# Designing a minibinder against HypA

The target was hydrogenase maturation factor HypA from Candidatus Methanosuratincola.

Target sequence: MHEFSLATSLIDYVSEVAKKNGIAKVRELHLEVGDMTHIDPRQLRFCIKIAGQNTVAQGSRVYIKRRSPVLKCLGCGASSKLKRGKSISDYSMTCPACGSEDVELEGGRELLLKRIKGVKKEDPGEKFTS

Starting binder: GRRRKIEELIREIEELQEEIKNADPNDEEEIKRIKDKFAEIFHEFAKLKGEDLPPVKPPKSEDNKKFLKMALRFLDFMLEQLKKELQ

A model of the two together, with the target as the first chain:
């Protein structure tokens, strides 16, 4: 997945949502990005800022929460967190609690727009003579 | 210095815009070269803006026409920002 294409699609979606909901300006975008997506949060944020120019999202703050996967043991039910930034190949694929090799990764693949904060359009009409 | 780097990047952007304008979307070798050059330009622009990004990989796209449109959108923005910074 490419940060450029994702940023463009996100801004198009945000612009459509803003139009449908009467949002005049988007102030904040809140994303969750899983470590297993292999998306670089710094590059994604920068691409979003570029793609958002001349849209309702211009100048918005972009918050990215990274999500790490959890190693789930199917043998004993224990869960263990993988450290952020480690390659999955660096981890033993055995349960640290019981030694079972019957484990799986849960989570860490998120790519979600969690929240859009903005200012709604005001429709004041022409109250003043010019 | 900085002004010289900006002027050089502006020229590279304008050259790539012209290449895209004349590009054949079916020429995969030309599209790959444009993608590589785009990634280089984006990386240099990010460095000028103070972003410490890892090496930027060329965009991957299944639709070359969509890629060319997206690239022009990014190049237009970068060019506008660089020209404003010069004065």
């Amino acid at each position: 997945m490419h940060e450029f294409s994702l940023a463009t699609s996100l801004i198009d979606y945000v612009s459509e949502v803003a139009k449908k909901n009467g949002i005049a300006k988007v102030r904040e975008l809140h994303l969750e990005v899983g470590d297993m997506t292999h998306i670089d949060p710094r590059q994604l944020r920068f691409c979003i800022k570029i793609a958002g120019q001349n849209t309702v999202a211009q100048g918005s703050r972009v918050y990215i929460k990274r999500r790490s996967p959890v190693l789930k043991c199917l043998g004993c039910g224990a869960s263990s967190k993988l450290k952020r930034g480690k390659s999955i190949s660096d981890y033993s694929m055995t349960c640290p609690a019981c030694g079972s090799e019957d484990v799986e990764l849960e989570g860490g693949r998120e790519l979600l727009l969690k929240r859009i904060k903005g200012v709604k359009k005001e429709d004041p009409g022409e109250k003043f003579t010019s | 210095g900085r002004r010289r780097k900006i002027e050089e990047l502006i020229r590279e952007i304008e050259e790539l815009q012209e290449e895209i304008k004349n590009a054949d979307p079916n020429d995969e070798e030309e599209i790959k070269r444009i993608k590589d050059k785009f990634a280089e330009i984006f990386h240099e622009f990010a460095k000028l803006k103070g972003e410490d990004l890892p090496p930027v990989k060329p965009p991957k796209s299944e639709d070359n026409k969509k890629f060319l449109k997206m690239a022009l959108r990014f190049l237009d923005f970068m060019l506008e920002q660089l020209k404003k910074e010069l004065q």

The structures and binding effects described here were predicted by computation, and none was measured in an experiment.

1. Glu28Lys was predicted to weaken binding relative to the starting design, the first incumbent. The mutation reversed a charge in the binder's second helix, but neither glutamate nor lysine made steady contact with HypA there. The contacts offered no explanation for the loss, and Glu28 stayed.

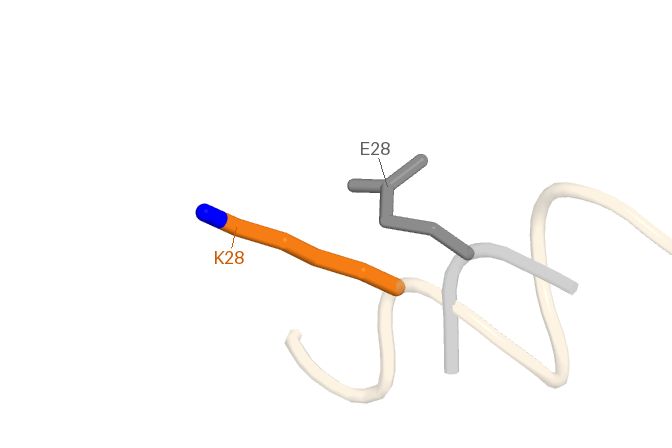
Glu28Lys, with the old side chain in gray and the new one in orange; target residues, blue in these close-ups, are too distant to appear here. Each close-up shows one of several predicted models, with close polar atoms joined by dashes; the discussion ignores those that don't recur across predictions.

2. Arg73Met gave a far poorer predicted binder. From the binder's third helix, arginine had formed a salt bridge with the target's Asp12. With methionine, the complex could not be modelled with confidence. A nonpolar side chain may have been a poor neighbour for that acidic group, and the mutation was dropped.

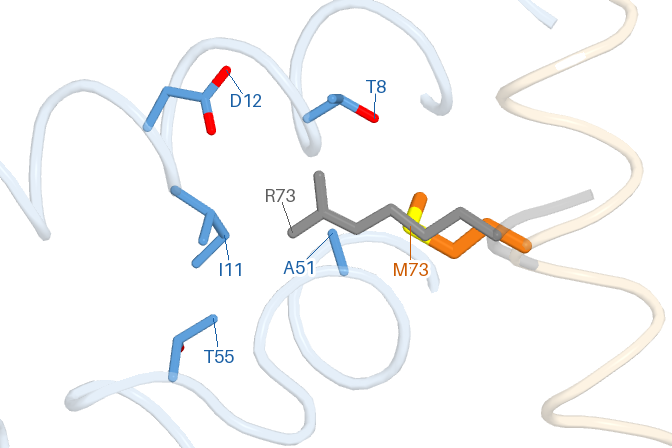
Arg73Met with target residues Thr8, Ile11, Asp12, Ala51 and Thr55.

3. For Glu51Leu, the predicted effect was negative. The glutamate, in the loop between the binder's second and third helices, had rested against the target's Phe46. Leucine might seem a natural partner for an aromatic ring, yet the candidate had no reliable placement on HypA. Perhaps the loop needed a polar group here, so that the position could stay partly in water. The incumbent remained.

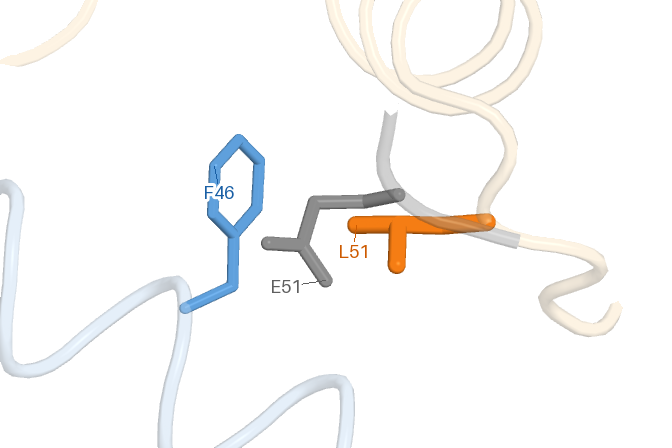
Glu51Leu beside the target's Phe46.

4. Arg73Lys + Phe77Gln left predicted binding about the same. Both sites lay in the third helix. Lysine preserved the salt bridge to the target's Asp12 and added packing against Thr8. Like the phenylalanine before it, Gln77 touched the target's Ile50, and it also formed hydrogen bonds with Ala51 and Gln53. Further contacts appeared elsewhere, but the binder's Phe42 lost touch with the target's Phe4 and Ile50. Gains and losses may have cancelled, and neither mutation was kept.

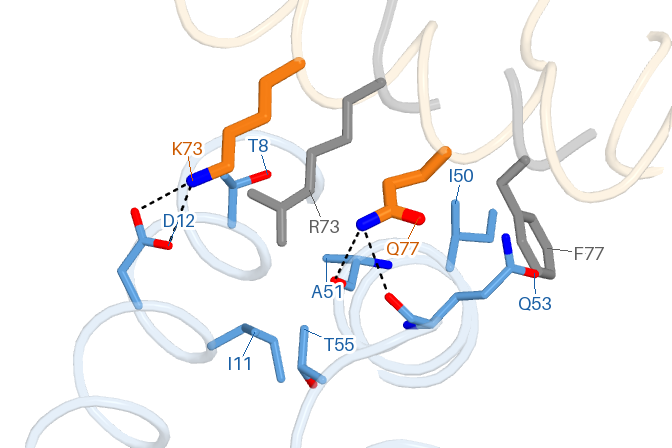
Arg73Lys + Phe77Gln with target residues including Thr8, Asp12, Ile50, Ala51 and Gln53.

5. Ala39Val + Pro59Asp was predicted to strengthen binding. In the second helix, Ala39 had made no steady contact, and valine only grazed the target's Met1. In the loop, Pro59 had lain against the target's Phe4, whereas aspartate packed against Met1 and His2 and hydrogen-bonded to His2. The binder's Lys35 also reached Met1, and its Pro54 gained a backbone hydrogen bond to the target's Gln43. Closer engagement of HypA's N-terminus may have helped, though neither mutation could be credited alone. This candidate became the incumbent.

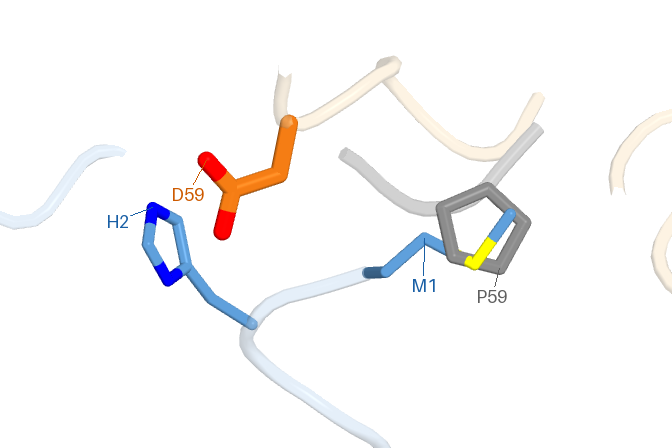
Pro59Asp near target residues Met1 and His2, with the old binder laid onto the new pose.

6. Phe67Val + Met70Asn scored below the incumbent in predicted binding. Both mutations shrank side chains in the third helix. Valine still touched the target's Met1, as Phe67 had, but asparagine exchanged methionine's packing on the target's Phe4 for a hydrogen bond to Ser5. The binder's Phe74 also lost contact with the target's Thr8. One hydrogen bond may have been poor compensation for the lost nonpolar surface, and the pair was discarded.

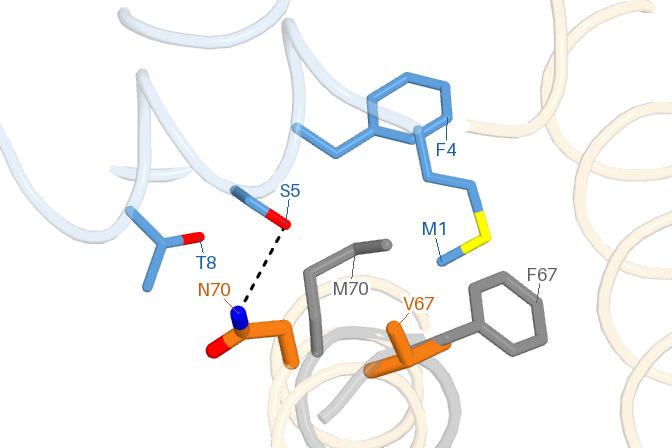
Phe67Val + Met70Asn with target residues Met1, Phe4, Ser5 and Thr8.

7. With Arg73Leu, predicted binding was weaker. The salt bridge to the target's Asp12 disappeared, and leucine merely brushed Thr8. As with methionine, the likely difficulty was a hydrophobic side chain facing a polar, charged part of HypA. Arginine was retained.

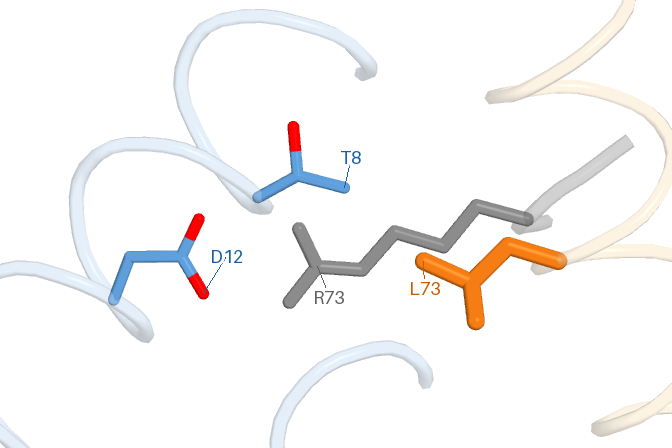
Arg73Leu beside target residues Thr8 and Asp12.

8. Phe74Arg + Glu80Asp was predicted to weaken binding greatly. In the third helix, Phe74 had packed against the target's Phe4, Thr8, Cys47 and Ile50, while Glu80 had hydrogen-bonded to its Asn54. The candidate produced no trustworthy model of the complex. Placing a charge in a largely hydrophobic patch was the more obvious suspect, but shortening the acidic side chain could have contributed too. Neither mutation was carried forward.

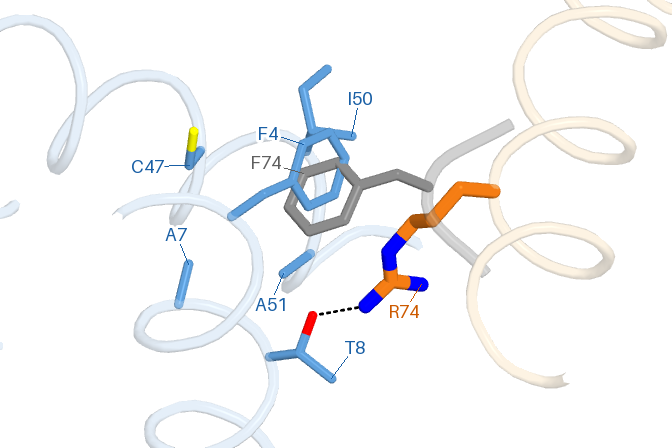
Phe74Arg with target residues Phe4, Ala7, Thr8, Cys47, Ile50 and Ala51.

9. Phe38Leu made a poorer predicted binder. The second-helix phenylalanine had spanned the target's Met1 and Phe4, while leucine reached only Phe4. The binder's loop contacts changed too: Asp52 gained a backbone hydrogen bond to the target's Arg42, but Pro54, Val56 and Asp59 lost interactions with the target's Asp40, Phe4 and His2, respectively. The larger ring may have helped seat this whole region, and it stayed.

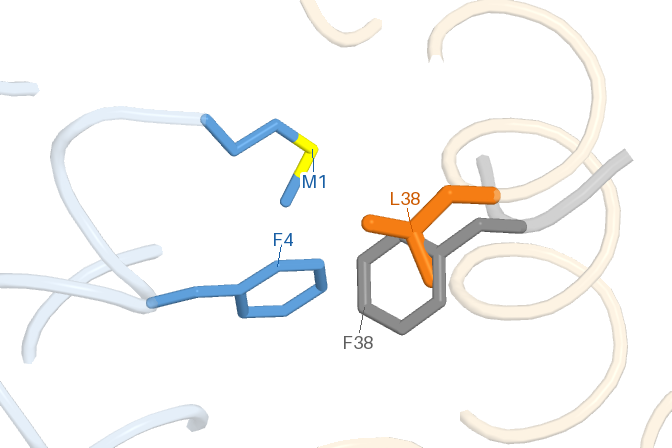
Phe38Leu beside target residues Met1 and Phe4.

10. The predicted effect of Phe42Pro was strongly negative. The binder's Phe42 had sat at the centre of the interface, against the target's Phe4, Gln43, Phe46, Cys47 and Ile50. With proline, no dependable binding position emerged. Proline lacks both the broad ring and the backbone NH that a helix uses for hydrogen bonding, so it probably removed central packing and disturbed the second helix at once. The incumbent was unchanged.

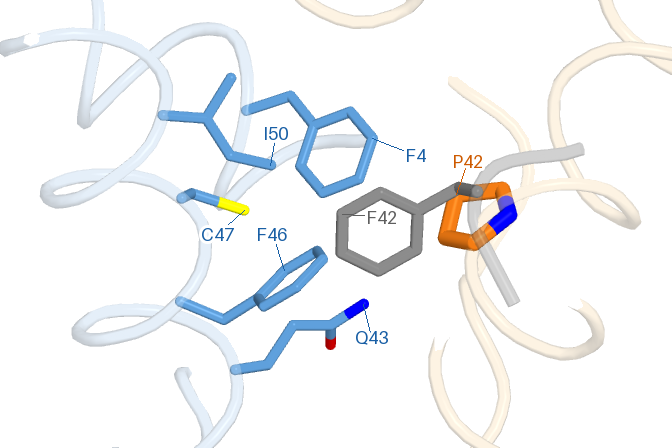
Phe42Pro among target residues Phe4, Gln43, Phe46, Cys47 and Ile50.

11. Pro54Asn lowered predicted binding. The loop proline had packed against the target's Asp40 and made a backbone hydrogen bond to Gln43, but asparagine made only glancing contact with either. A new backbone hydrogen bond from the binder's Asp52 to the target's Arg42 did not make up the difference. Proline restricts backbone motion and may have held the loop in a suitable shape, so the candidate's loss could reflect added flexibility. Pro54 remained.

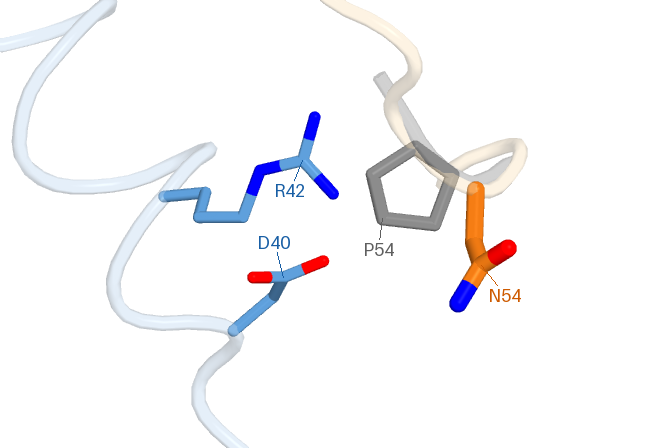
Pro54Asn near target residues Asp40 and Arg42.

12. Leu53Ala scored far below the incumbent in predicted binding. Leucine had reached from the loop to the target's Arg42 and Phe46, where it could meet both the arginine's hydrocarbon stem and the aromatic ring. Once it was trimmed to a methyl group, the binder's placement became uncertain. This suggested that the leucine served as a hydrophobic anchor for the loop, and it was retained.

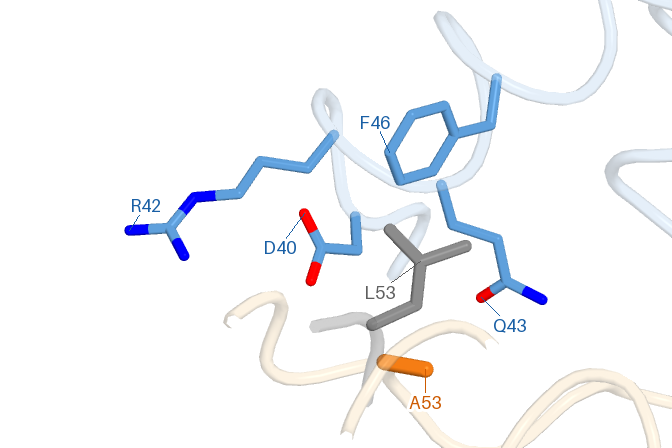
Leu53Ala with target residues Asp40, Arg42, Gln43 and Phe46.

13. Predicted binding was much weaker with Glu51Phe + Asp52Ser. In the incumbent's loop, Glu51 had packed on the target's Phe46, and Asp52 had only skimmed its Arg42. The candidate lost both negative charges and yielded no convincing complex. The result agreed with Glu51Leu in suggesting that a hydrophobic residue did not suit position 51, although the serine's share was unknown. Both mutations were dropped.

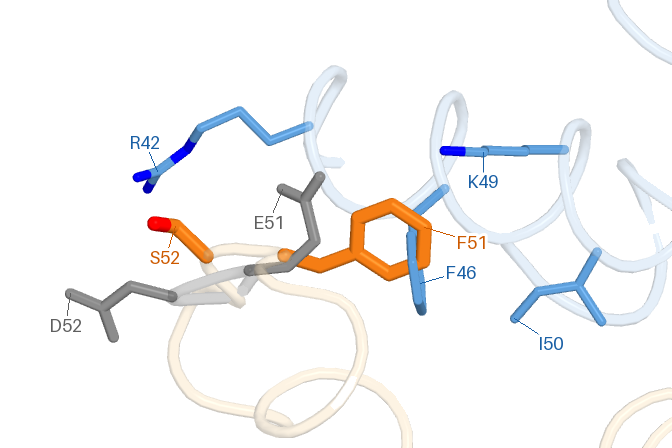
Glu51Phe + Asp52Ser near target residues Arg42, Phe46, Lys49 and Ile50, with the variant laid onto the earlier design's pose.

14. Phe42Tyr gave a better predicted binder. Tyrosine preserved the ring's packing against the target's Phe4, Phe46, Cys47 and Ile50 and added a hydrogen bond to Gln43. Elsewhere, the binder's Gln81 gained a hydrogen bond to the backbone of the target's Ile50, while its Phe74 lost contact with the target's Thr8. The hydroxyl probably helped by finding a polar partner at the rim of the patch without sacrificing aromatic surface. This candidate took over as the incumbent.

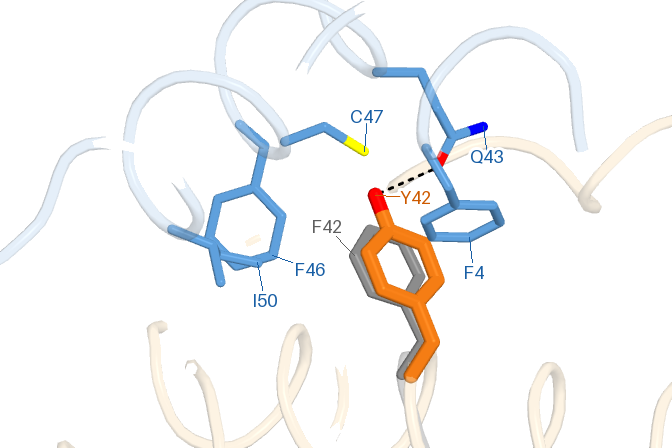
Phe42Tyr among target residues Phe4, Gln43, Phe46, Cys47 and Ile50.

15. For Phe77Leu, the predicted effect was positive. In the incumbent, this third-helix phenylalanine had packed only against the target's Ala51. Leucine touched Ile50, Ala51 and Gln53 and made a backbone hydrogen bond to Gln53. The binder's Met78 also reached the target's Ile50, and its Gln81 switched hydrogen-bond partners from Ile50 to Gln53. The smaller side chain may have let this end of the helix settle more snugly. Leu77 was carried forward in the new incumbent.

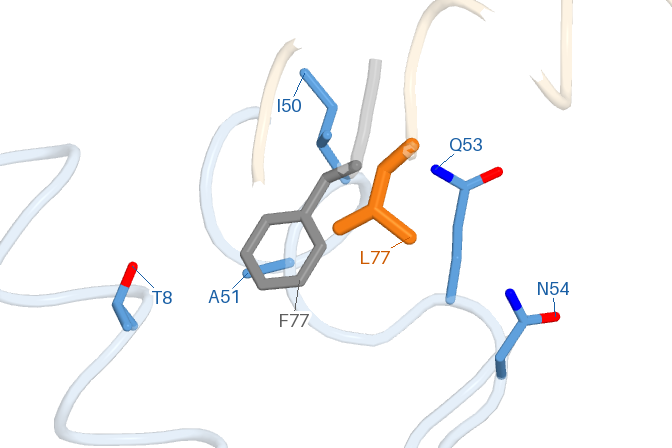
Phe77Leu with target residues Thr8, Ile50, Ala51, Gln53 and Asn54.

16. Arg73His made little difference to predicted binding. Arginine had packed against the target's Thr8 and formed the salt bridge with Asp12, whereas histidine had no steady target contact. The bridge was therefore apparently dispensable, at least in this design. Polarity may have distinguished histidine from methionine and leucine, though those were tried in earlier incumbents. With no gain, Arg73 stayed.

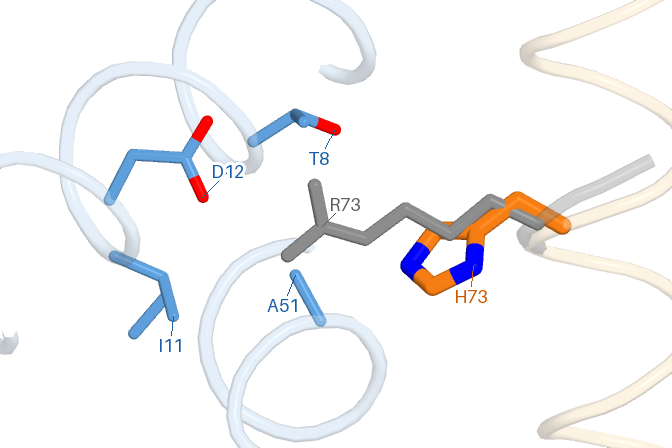
Arg73His with target residues Thr8, Ile11, Asp12 and Ala51.

17. Tyr42Leu + Asp59Asn was a far poorer predicted binder. Leucine kept only the target's Phe46 from tyrosine's broad set of contacts, and the hydrogen bond to Gln43 vanished. In the loop, Asn59 touched the target's His2 where aspartate had touched Met1. The binder's Phe67 and Met70 gained contacts, while Leu53, Val56 and Leu77 each lost some. Removing the central ring was the likelier cause, but the mutations were not tested separately. The incumbent stood.

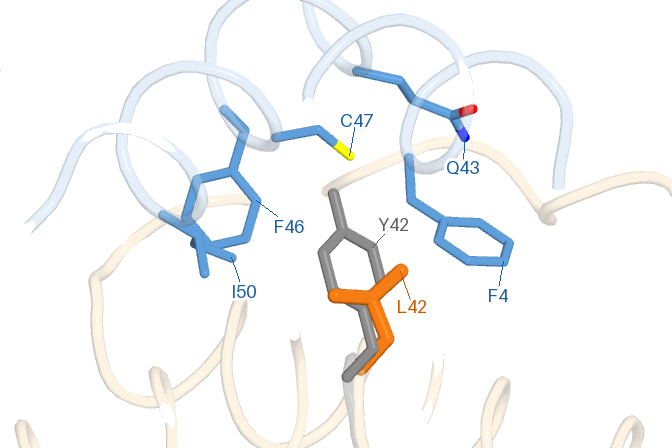
Tyr42Leu among target residues Phe4, Gln43, Phe46, Cys47 and Ile50.

The best design overall was candidate 15, carrying Ala39Val + Phe42Tyr + Pro59Asp + Phe77Leu. Its interface was modelled with confidence, and its predicted binding was far stronger than that of the starting design.

Final binder: GRRRKIEELIREIEELQEEIKNADPNDEEEIKRIKDKFVEIYHEFAKLKGEDLPPVKPDKSEDNKKFLKMALRFLDLMLEQLKKELQ

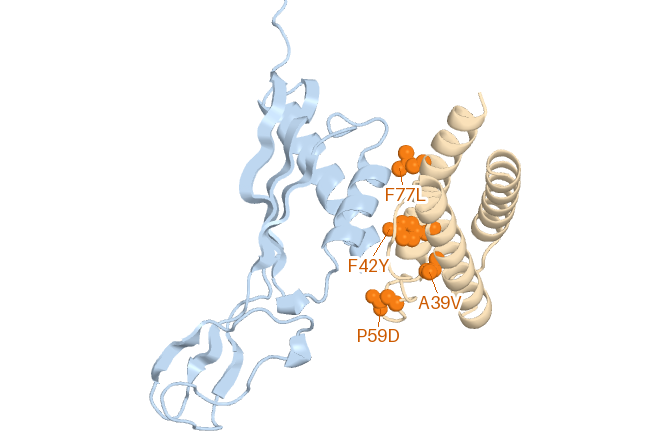
The final complex, with the target in pale blue, the binder in pale orange and the side chains that differ from the start as orange spheres.

The predictions favored a binder that covered HypA's hydrophobic patch of Phe4, Phe46, Cys47 and Ile50 with large side chains. Binder position 42 was central and suited an aromatic ring, preferably tyrosine, which also hydrogen-bonded to the target's Gln43. Phenylalanine was preferred to leucine at binder position 38, while leucine did better than phenylalanine at 77, beside the target's Ile50, Ala51 and Gln53. The binder's Met70 and Phe74 also covered the patch and appeared worth keeping, though both were changed only in pairs.

Around that core, the predictions favored the binder's Leu53 as a loop anchor, Pro54 next to it and Glu51 against the target's Phe46. Val39 and Asp59 were beneficial as a pair near HypA's N-terminus. Binder position 73, facing the target's Asp12, seemed to need a polar or basic side chain more than the salt bridge itself. The changes to avoid were hydrophobic replacements at binder positions 51 and 73, smaller side chains at 38 and 53, loss of the proline at 54 or the aromatic ring at 42, and probably a charge at 74.